Engineer: The target is the core-binding domain of the tyrosine recombinase XerC from Stutzerimonas stutzeri: MQNELDAYFEYLRSARQLSGHSLDAYRRDLDKVLTYCERERIAGWRDLQGRHLRHLIAEQHRQGQSSRSLARLLSSVRGLYRYLN

The starting nanobody, numbered sequentially along its chain, is: QVQLQESGGGLVQAGGSLRLSCAASGQTFSINNMGWFRQAPGKEREFVALIEWLLGGTYYADSVQGRFTISRDNAETTVYLQMNSLKPEDTAVYYCAASGSLSSRRPESYDYWGQGTQVTVSS

A model of the two together, with the target as the first chain:
């Protein structure tokens, strides 16, 4: 999981010329997903299911994350999966 | 357990239109994306279109972009493929597929498959 994530951020940095501030935000979002996967013993990005992501979103919401932050988290995941596919 | 049933296939002249439907039944709450694949004789099954629930969005193979539209019924787990400007090369068996995974154009990522519906486009 970490190897694909590192490759994705290298792609974003080199090929898409995103700002460092944007990359930091996306990395923080995807690190939350990776931490969730480690806790729930989800071994690969292909093993992550919609129910898992819904569960993570619900946890983040209960912990006080704003609707804007949750929407950004979903956008970060969508960007990763567009890259992986 | 999810069951998929396709309908709407048939014979149509080039330039015509068809609308395919795929109804899902069973434990449909586990589905996060549904899509269409097609297989012509002697060829491998190829991706056509998908629609995803949680991440949102629709995705199309380059060969159908602008001609085909995937949509879903909000009230039921039913997906539609509107096929316009049909060409003889669109002739294939069209399969509906569903998965709980986030999103994938790869057939091996799909857990549930319909039996297929034949689409034949005559010149």
């Amino acid at each position: 999981m970490q190897n694909e994530l590192d490759a994705y951020f290298e792609y974003l940095r080199s090929a898409r010329q995103l700002s460092g501030h944007s990359l930091d935000a996306y990395r923080r979002d995807l690190d939350k997903v990776l931490t969730y996967c480690e806790r729930e013993r989800i071994a690969g990005w292909r093993d992550l299911q919609g129910r898992h992501l819904r569960h993570l979103i619900a946890e983040q919401h209960r912990q006080g994350q704003s609707s804007r932050s949750l929407a950004r988290l979903l956008s970060s995941v969508r960007g990763l999966y567009r890259y992986l596919n | 357990q999810v069951q998929l049933q396709e309908s709407g296939g048939g014979l149509v002249q080039a330039g015509g239109s068809l609308r395919l439907s795929c109804a899902a039944s069973g434990q449909t709450f586990s589905i996060n994306n549904m899509g269409w694949f097609r297989q012509a004789p002697g060829k491998e099954r190829e991706f056509v279109a998908l629609i995803e629930w949680l991440l949102g969005g629709t995705y199309y193979a380059d060969s159908v972009q602008g001609r085909f539209t995937i949509s879903r019924d909000n009230a039921e787990t039913t997906v539609y493929l509107q096929m316009n400007s049909l060409k003889p090369e669109d002739t294939a068996v069209y399969y509906c597929a569903a998965s709980g995974s986030l999103s994938s154009r790869r057939p091996e990522s799909y857990d549930y498959w319909g039996q297929g519906t034949q689409v034949t486009v005559s010149s």

Analyst: All structures and outcomes here are computed, and none is measured.

Engineer: What do the binder substitutions Phe29 to Asp in CDR1 and Gly57 to Ser in CDR2 do?

Analyst: Together they are predicted to be advantageous, so this variant becomes the working design. Neither position had a lasting contact. Now Asp29 grazes the target's Arg54, and Ser57 its Arg78 and Arg82. Acidic and polar groups plausibly suit these arginines, though neither substitution can be credited alone.

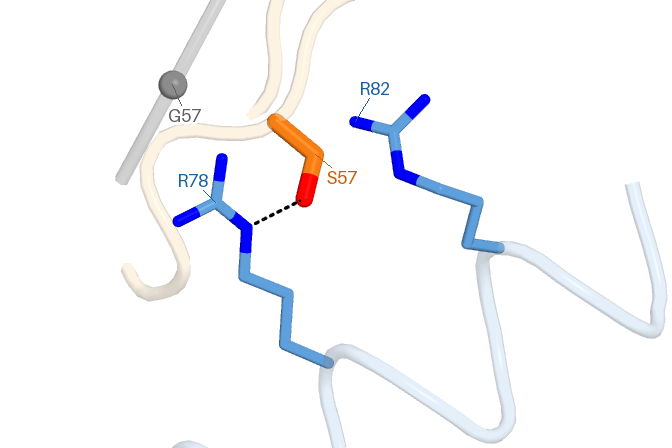
Gly57 to Ser near Arg78 and Arg82, with the old side chain gray, the new one orange and target residues blue. These views use one predicted model apiece and draw its polar contacts as dashes; the text counts only contacts that most of the models share.

Engineer: And Asn32 to Leu, in CDR1?

Analyst: It is predicted to be severely damaging. Asn32 rests against the target's Gly50, whereas the variant has no reliable placement. A branched, nonpolar group may fit poorly so near the target's backbone.

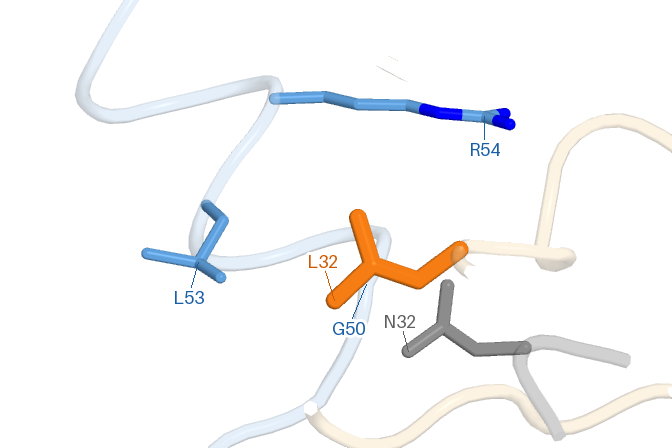
Asn32 to Leu beside target Gly50, Leu53 and Arg54.

Engineer: What about Gly100 to Phe, in CDR3?

Analyst: Expect much weaker binding, according to the prediction. Gly100 forms a backbone hydrogen bond with the target's Gly50, and with Phe no credible binding arrangement emerges. So close an approach may leave no room for an aromatic ring.

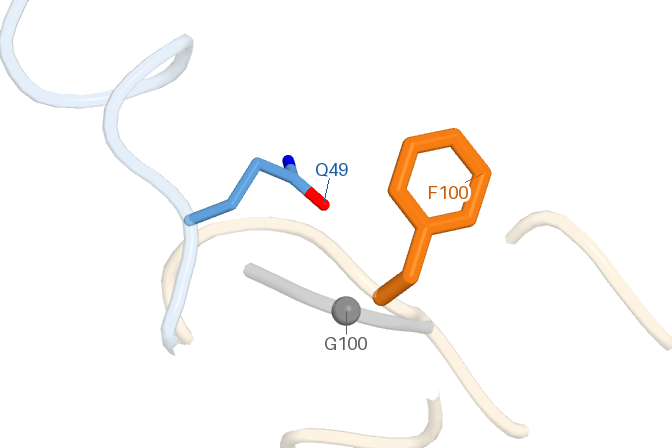
Gly100 to Phe near target Gln49, with the variant overlaid on the earlier design's pose.

Engineer: Next door, Ser101 to Arg?

Analyst: This variant is predicted to bind more tightly and becomes the working design. Ser101 only skimmed the target's Arg46, Leu48 and Gln49. Arg101 hydrogen-bonds to the backbone of Arg46, probably helped by its long reach.

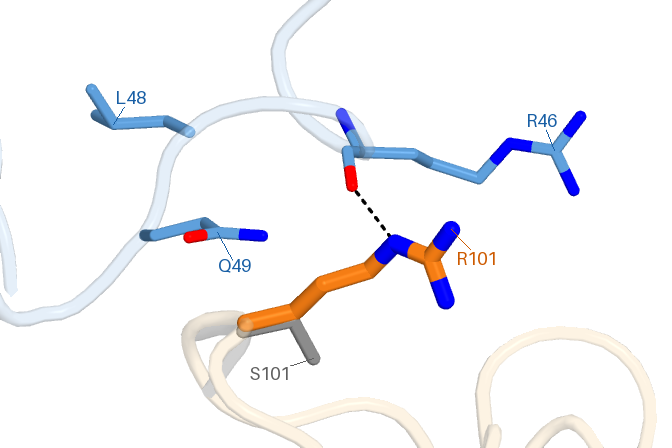
Ser101 to Arg with target Arg46, Leu48 and Gln49.

Engineer: Suppose Tyr59 to Phe in CDR2 comes with Gly100 to Leu and Arg106 to Ala in CDR3.

Analyst: The combination is expected to reduce affinity sharply. Phe59 keeps the contact with the target's Arg82 and adds Asn85, while Leu100 retains the Gly50 bond and leans on Gln49. Ala106 gives up packing against the target's Arg46, but also removes a like-charge pairing. These contacts don't identify the cause.

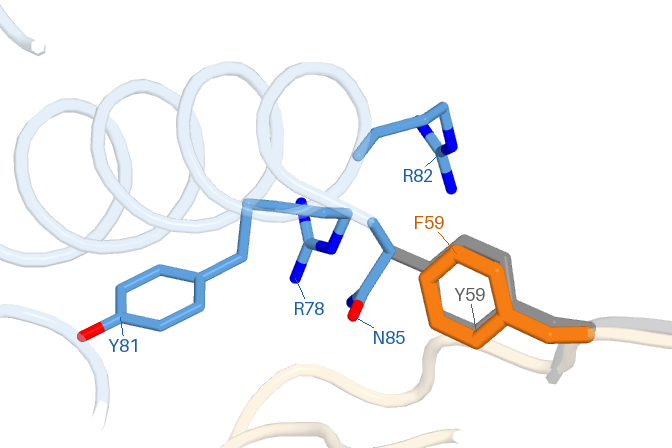
Tyr59 to Phe among target Arg78, Tyr81, Arg82 and Asn85.

Engineer: How does Tyr59 to Arg fare?

Analyst: It is expected to hurt. Tyr59 lies against the target's Arg82, and Arg59 trades that packing for a nearby positive charge, which probably repels it.

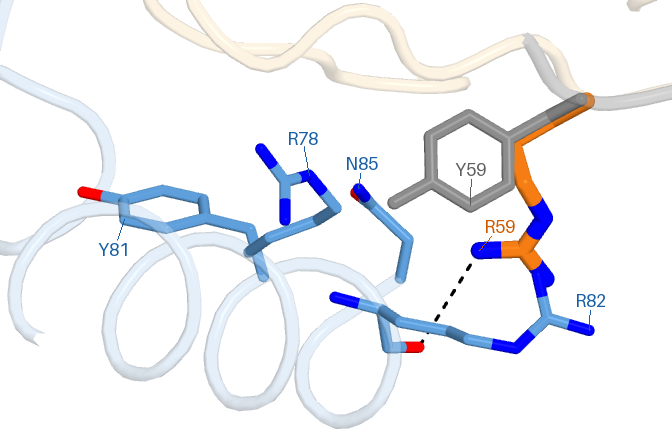
Tyr59 to Arg near target Arg78 and Arg82.

Engineer: Take Leu54 to Tyr in CDR2, with Tyr59 to Val and Arg101 to Asp.

Analyst: That set is predicted to be strongly deleterious. The original residues met the target at Gly50, Leu53 and Arg54, at Arg82, and at the Arg46 backbone, respectively. The variant cannot be placed with confidence, and the blame could lie at any of these sites.

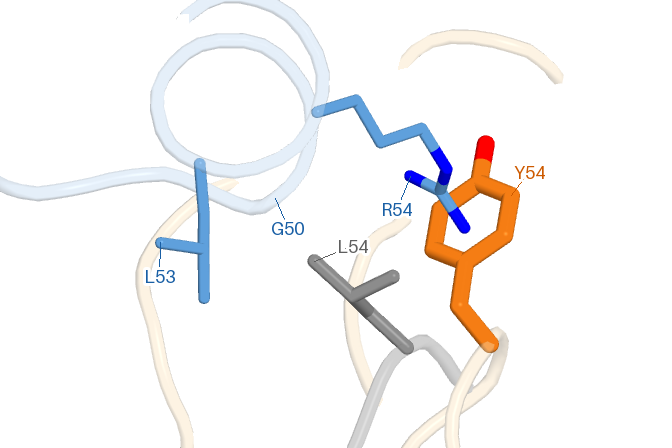
Leu54 to Tyr near target Gly50, Leu53 and Arg54, with the variant overlaid on the earlier design's pose.

Engineer: What of Asn32 to Asp with Leu54 to Met?

Analyst: Weaker binding is predicted. Asp32 stays against the target's Gly50 and gains a salt bridge to Arg54. Met54 keeps Leu53 and Arg54 but exchanges Gly50 for Leu74, and the binder's Leu55 picks up Leu53 and Tyr81. The gains leave the decline unexplained, so a new salt bridge is no guarantee.

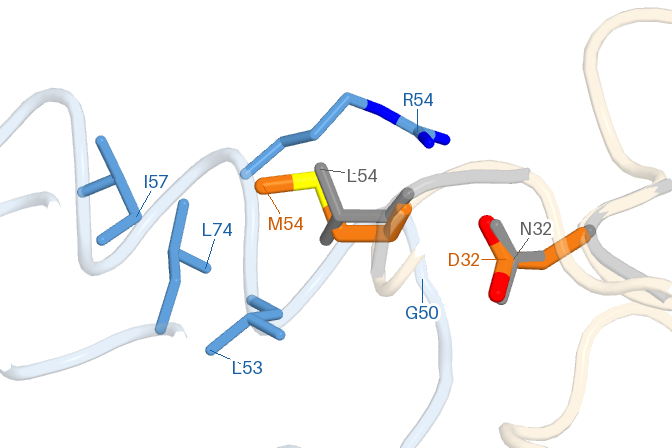
Leu54 to Met and Asn32 to Asp around target Gly50, Leu53, Arg54 and Leu74.

Engineer: And Gly100 to Pro with Ser109 to Glu, both in CDR3?

Analyst: The pair is predicted to be neutral, so the working design stands. Pro100 preserves the backbone bond to the target's Gly50 and nestles against Gln49. Glu109 forms a salt bridge with Arg46, which Ser109 only brushed. Either the additions matter little or one substitution offsets the other.

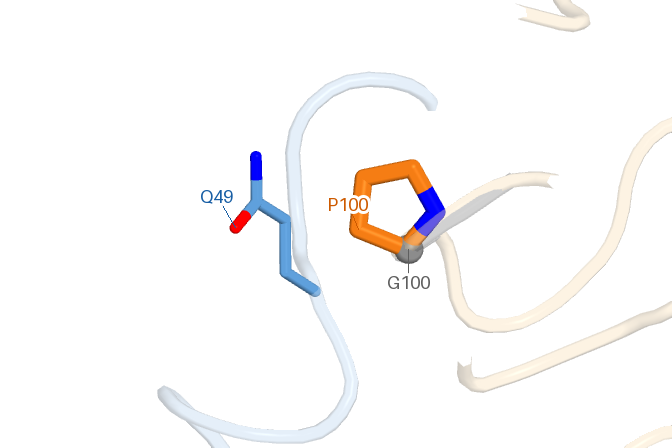
Gly100 to Pro beside target Gln49.

Engineer: What happens with Leu55 to Tyr, in CDR2?

Analyst: It is expected to hurt badly. Leu55 sits against the target's Val77, with a backbone hydrogen bond to Arg78. Tyr55 instead packs against Leu74 and Arg78 and bonds to their backbones, and the binder's Ser57 bonds to Arg78. But the binder's Leu54 loses Gly50 and Arg54, and Tyr59 loses Arg82, suggesting that the larger ring displaces the loop.

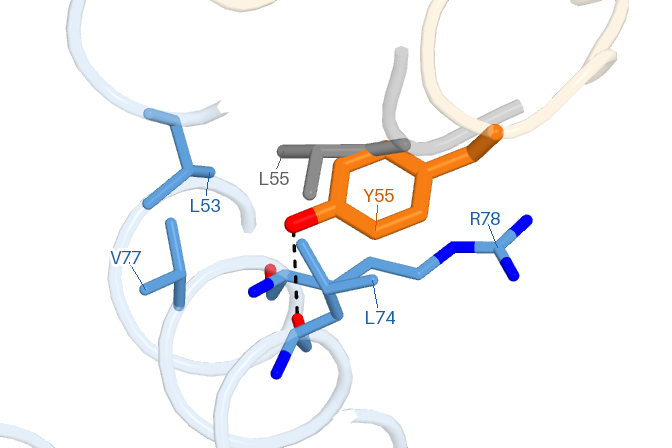
Leu55 to Tyr among target Leu53, Leu74, Val77 and Arg78.

Engineer: How about Tyr59 to Asn?

Analyst: This is predicted to be tolerated, with no clear gain, and isn't carried forward. Asn59 drops the packing against the target's Arg82 and only grazes Asn85. The ring thus seems dispensable, which points to charge as the trouble with Arg59.

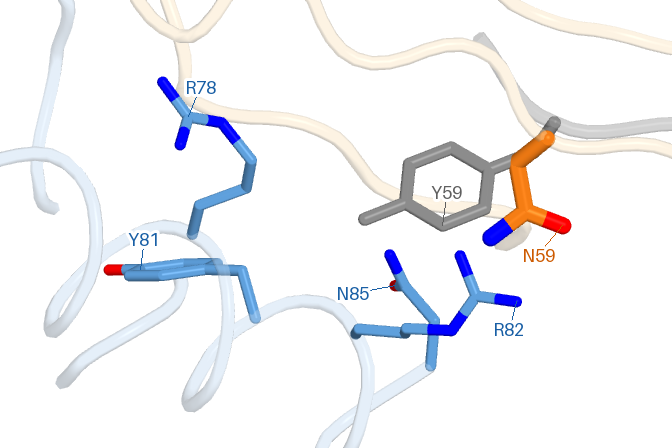
Tyr59 to Asn near target Arg82 and Asn85.

Engineer: In CDR3, Leu102 to Trp?

Analyst: A large loss of affinity is expected. Leu102 fits among the target's Leu48, Leu53 and Tyr81 and makes a backbone hydrogen bond with Leu48. Trp yields no dependable complex, perhaps because it overfills this hydrophobic site.

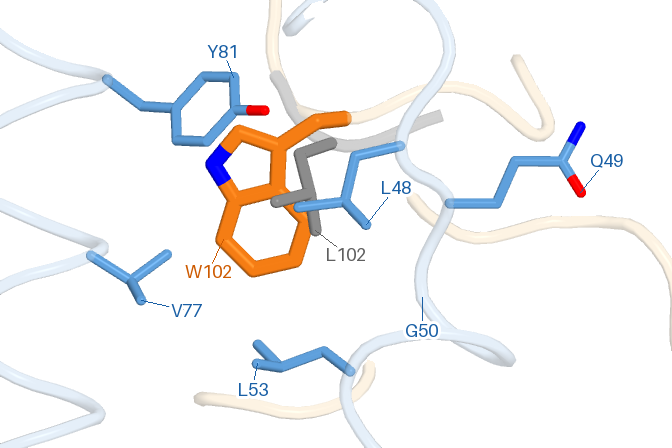
Leu102 to Trp amid target Leu48, Leu53, Val77 and Tyr81.

Engineer: And Leu102 to Tyr?

Analyst: It too is predicted to be highly damaging. Leucine's snug contacts again give way to an uncertain placement. Both results suggest that the site suits an aliphatic side chain better than a large, rigid ring.

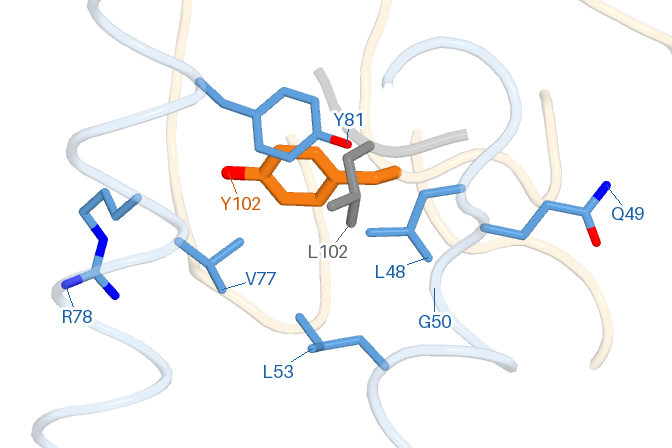
Leu102 to Tyr amid target Leu48, Leu53, Val77 and Tyr81.

Engineer: Consider Tyr59 to Phe, Gly100 to Arg and, also in CDR3, Ser104 to Lys.

Analyst: This variant is predicted to bind far more weakly. Tyr59 met the target's Arg82, Gly100 bonded to Gly50 and Ser104 skimmed Asn85, but now no convincing pose appears. Bulk at position 100 and extra positive charge facing an arginine-rich surface are both plausible causes.

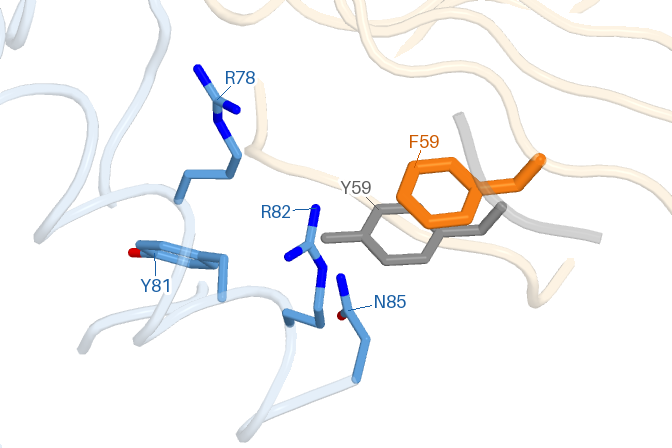
Tyr59 to Phe with target Arg78, Tyr81, Arg82 and Asn85.

Engineer: What about Arg101 to Asn with Ser103 to Leu, in the same loop?

Analyst: Together they are predicted to be deleterious. Asn101 loses the bond to the target's Arg46 backbone and makes only glancing contact, as serine did. Leu103 replaces hydrogen bonds to Asn85 with packing against Tyr81, Leu84 and Asn85. Losing Arg101 probably contributes, given its earlier benefit.

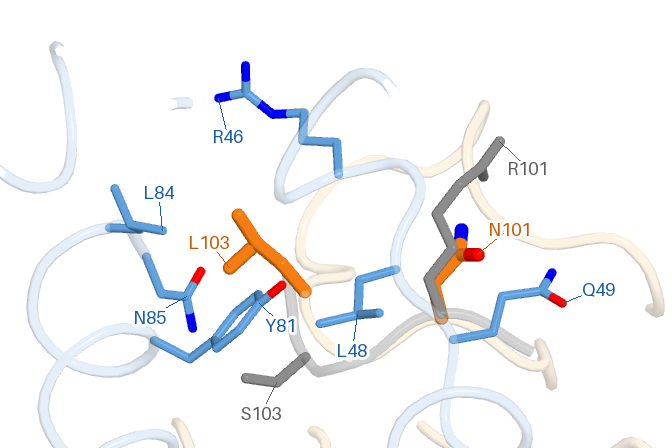
Ser103 to Leu and Arg101 to Asn with target Arg46, Tyr81, Leu84 and Asn85.

Engineer: And Ser103 to Gly with Ser109 to Asn?

Analyst: These are expected neither to help nor to hurt, and the working design stays. Gly103 loses the hydrogen bonds to the target's Asn85, only brushing it and Tyr81, while Asn109 skims Arg46 as serine did. The binder's Arg101 gains a salt bridge to Asp47, which may compensate.

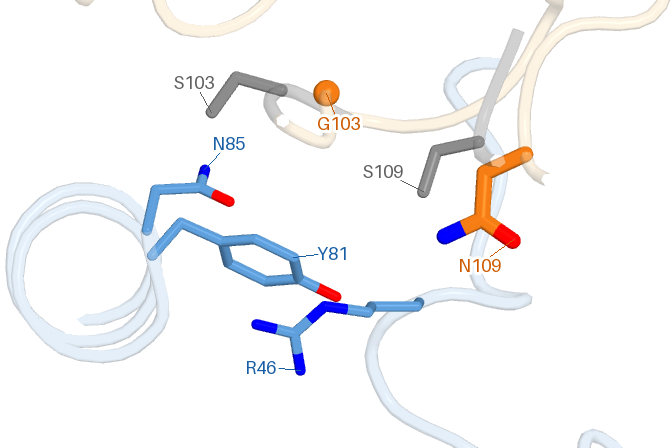
Ser103 to Gly and Ser109 to Asn near target Arg46, Tyr81 and Asn85.

Engineer: What do Ser30 to Asp in CDR1, Glu52 to Asp in CDR2 and Ser109 to Asp do?

Analyst: They are expected to enhance affinity greatly, making this the working design. Asp30 newly grazes the target's Arg51 and Arg54, Asp109 remains at the fringe of Arg46, and position 52 still has no lasting contact. The binder's Leu55 gains Tyr81, while Ser103 loses a hydrogen bond to Asn85. Such modest shifts hardly explain the gain. Longer-range attraction to the arginines may contribute, but no substitution is isolated.

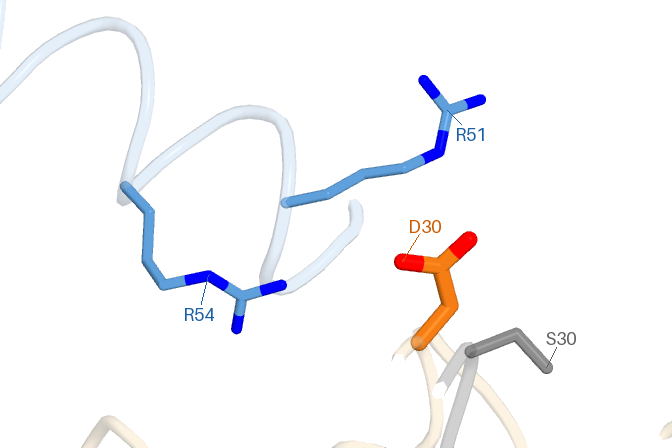
Ser30 to Asp near target Arg51 and Arg54.

Engineer: And Leu54 to Met on its own?

Analyst: It is predicted to be neutral and isn't kept. Leu54 now contacts the target's Gly50, Leu53, Arg54 and Leu74, whereas Met54 holds only Leu53 and Arg54. A flexible hydrophobic chain apparently suffices. That casts suspicion on Asp32 in the earlier pairing, although the background differs.

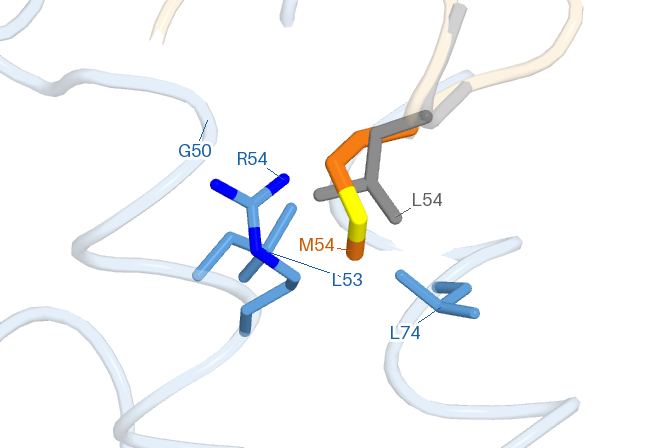
Leu54 to Met with target Gly50, Leu53, Arg54 and Leu74.

Engineer: Which design comes out best overall?

Analyst: The one carrying Asp29, Asp30, Asp52, Ser57, Arg101 and Asp109. It has a confidently modelled interface and is predicted to bind much more tightly than the start: QVQLQESGGGLVQAGGSLRLSCAASGQTDDINNMGWFRQAPGKEREFVALIDWLLGSTYYADSVQGRFTISRDNAETTVYLQMNSLKPEDTAVYYCAASGRLSSRRPEDYDYWGQGTQVTVSS

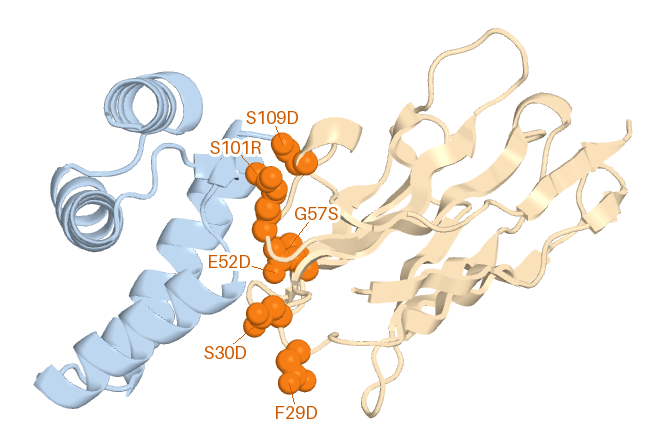
The final complex, with the target pale blue, the binder pale orange and side chains that differ from the start as orange spheres.

Engineer: So what does this target want from a binder?

Analyst: The predictions favor an aliphatic center, with the binder's Leu54, Leu55 and Leu102 covering the target's Leu48, Leu53, Leu74, Val77 and Tyr81. Met is tolerated at 54, but the aromatic replacements at 55 and 102 are strongly disfavored.

Around that center, they favor Asn32 against the target's Gly50, a compact residue at 100 that keeps the backbone bond to Gly50, and Arg101 reaching the Arg46 backbone and Asp47. Position 59 accepts Tyr or Asn, but positive charge there, beside the target's Arg82, is best avoided.

At the rim, the predictions favor aspartates at 29, 30 and 109 near the target's arginines, though each arrives with other substitutions. Extra contacts alone are a poor guide, especially when added bulk disturbs the leucines' fit.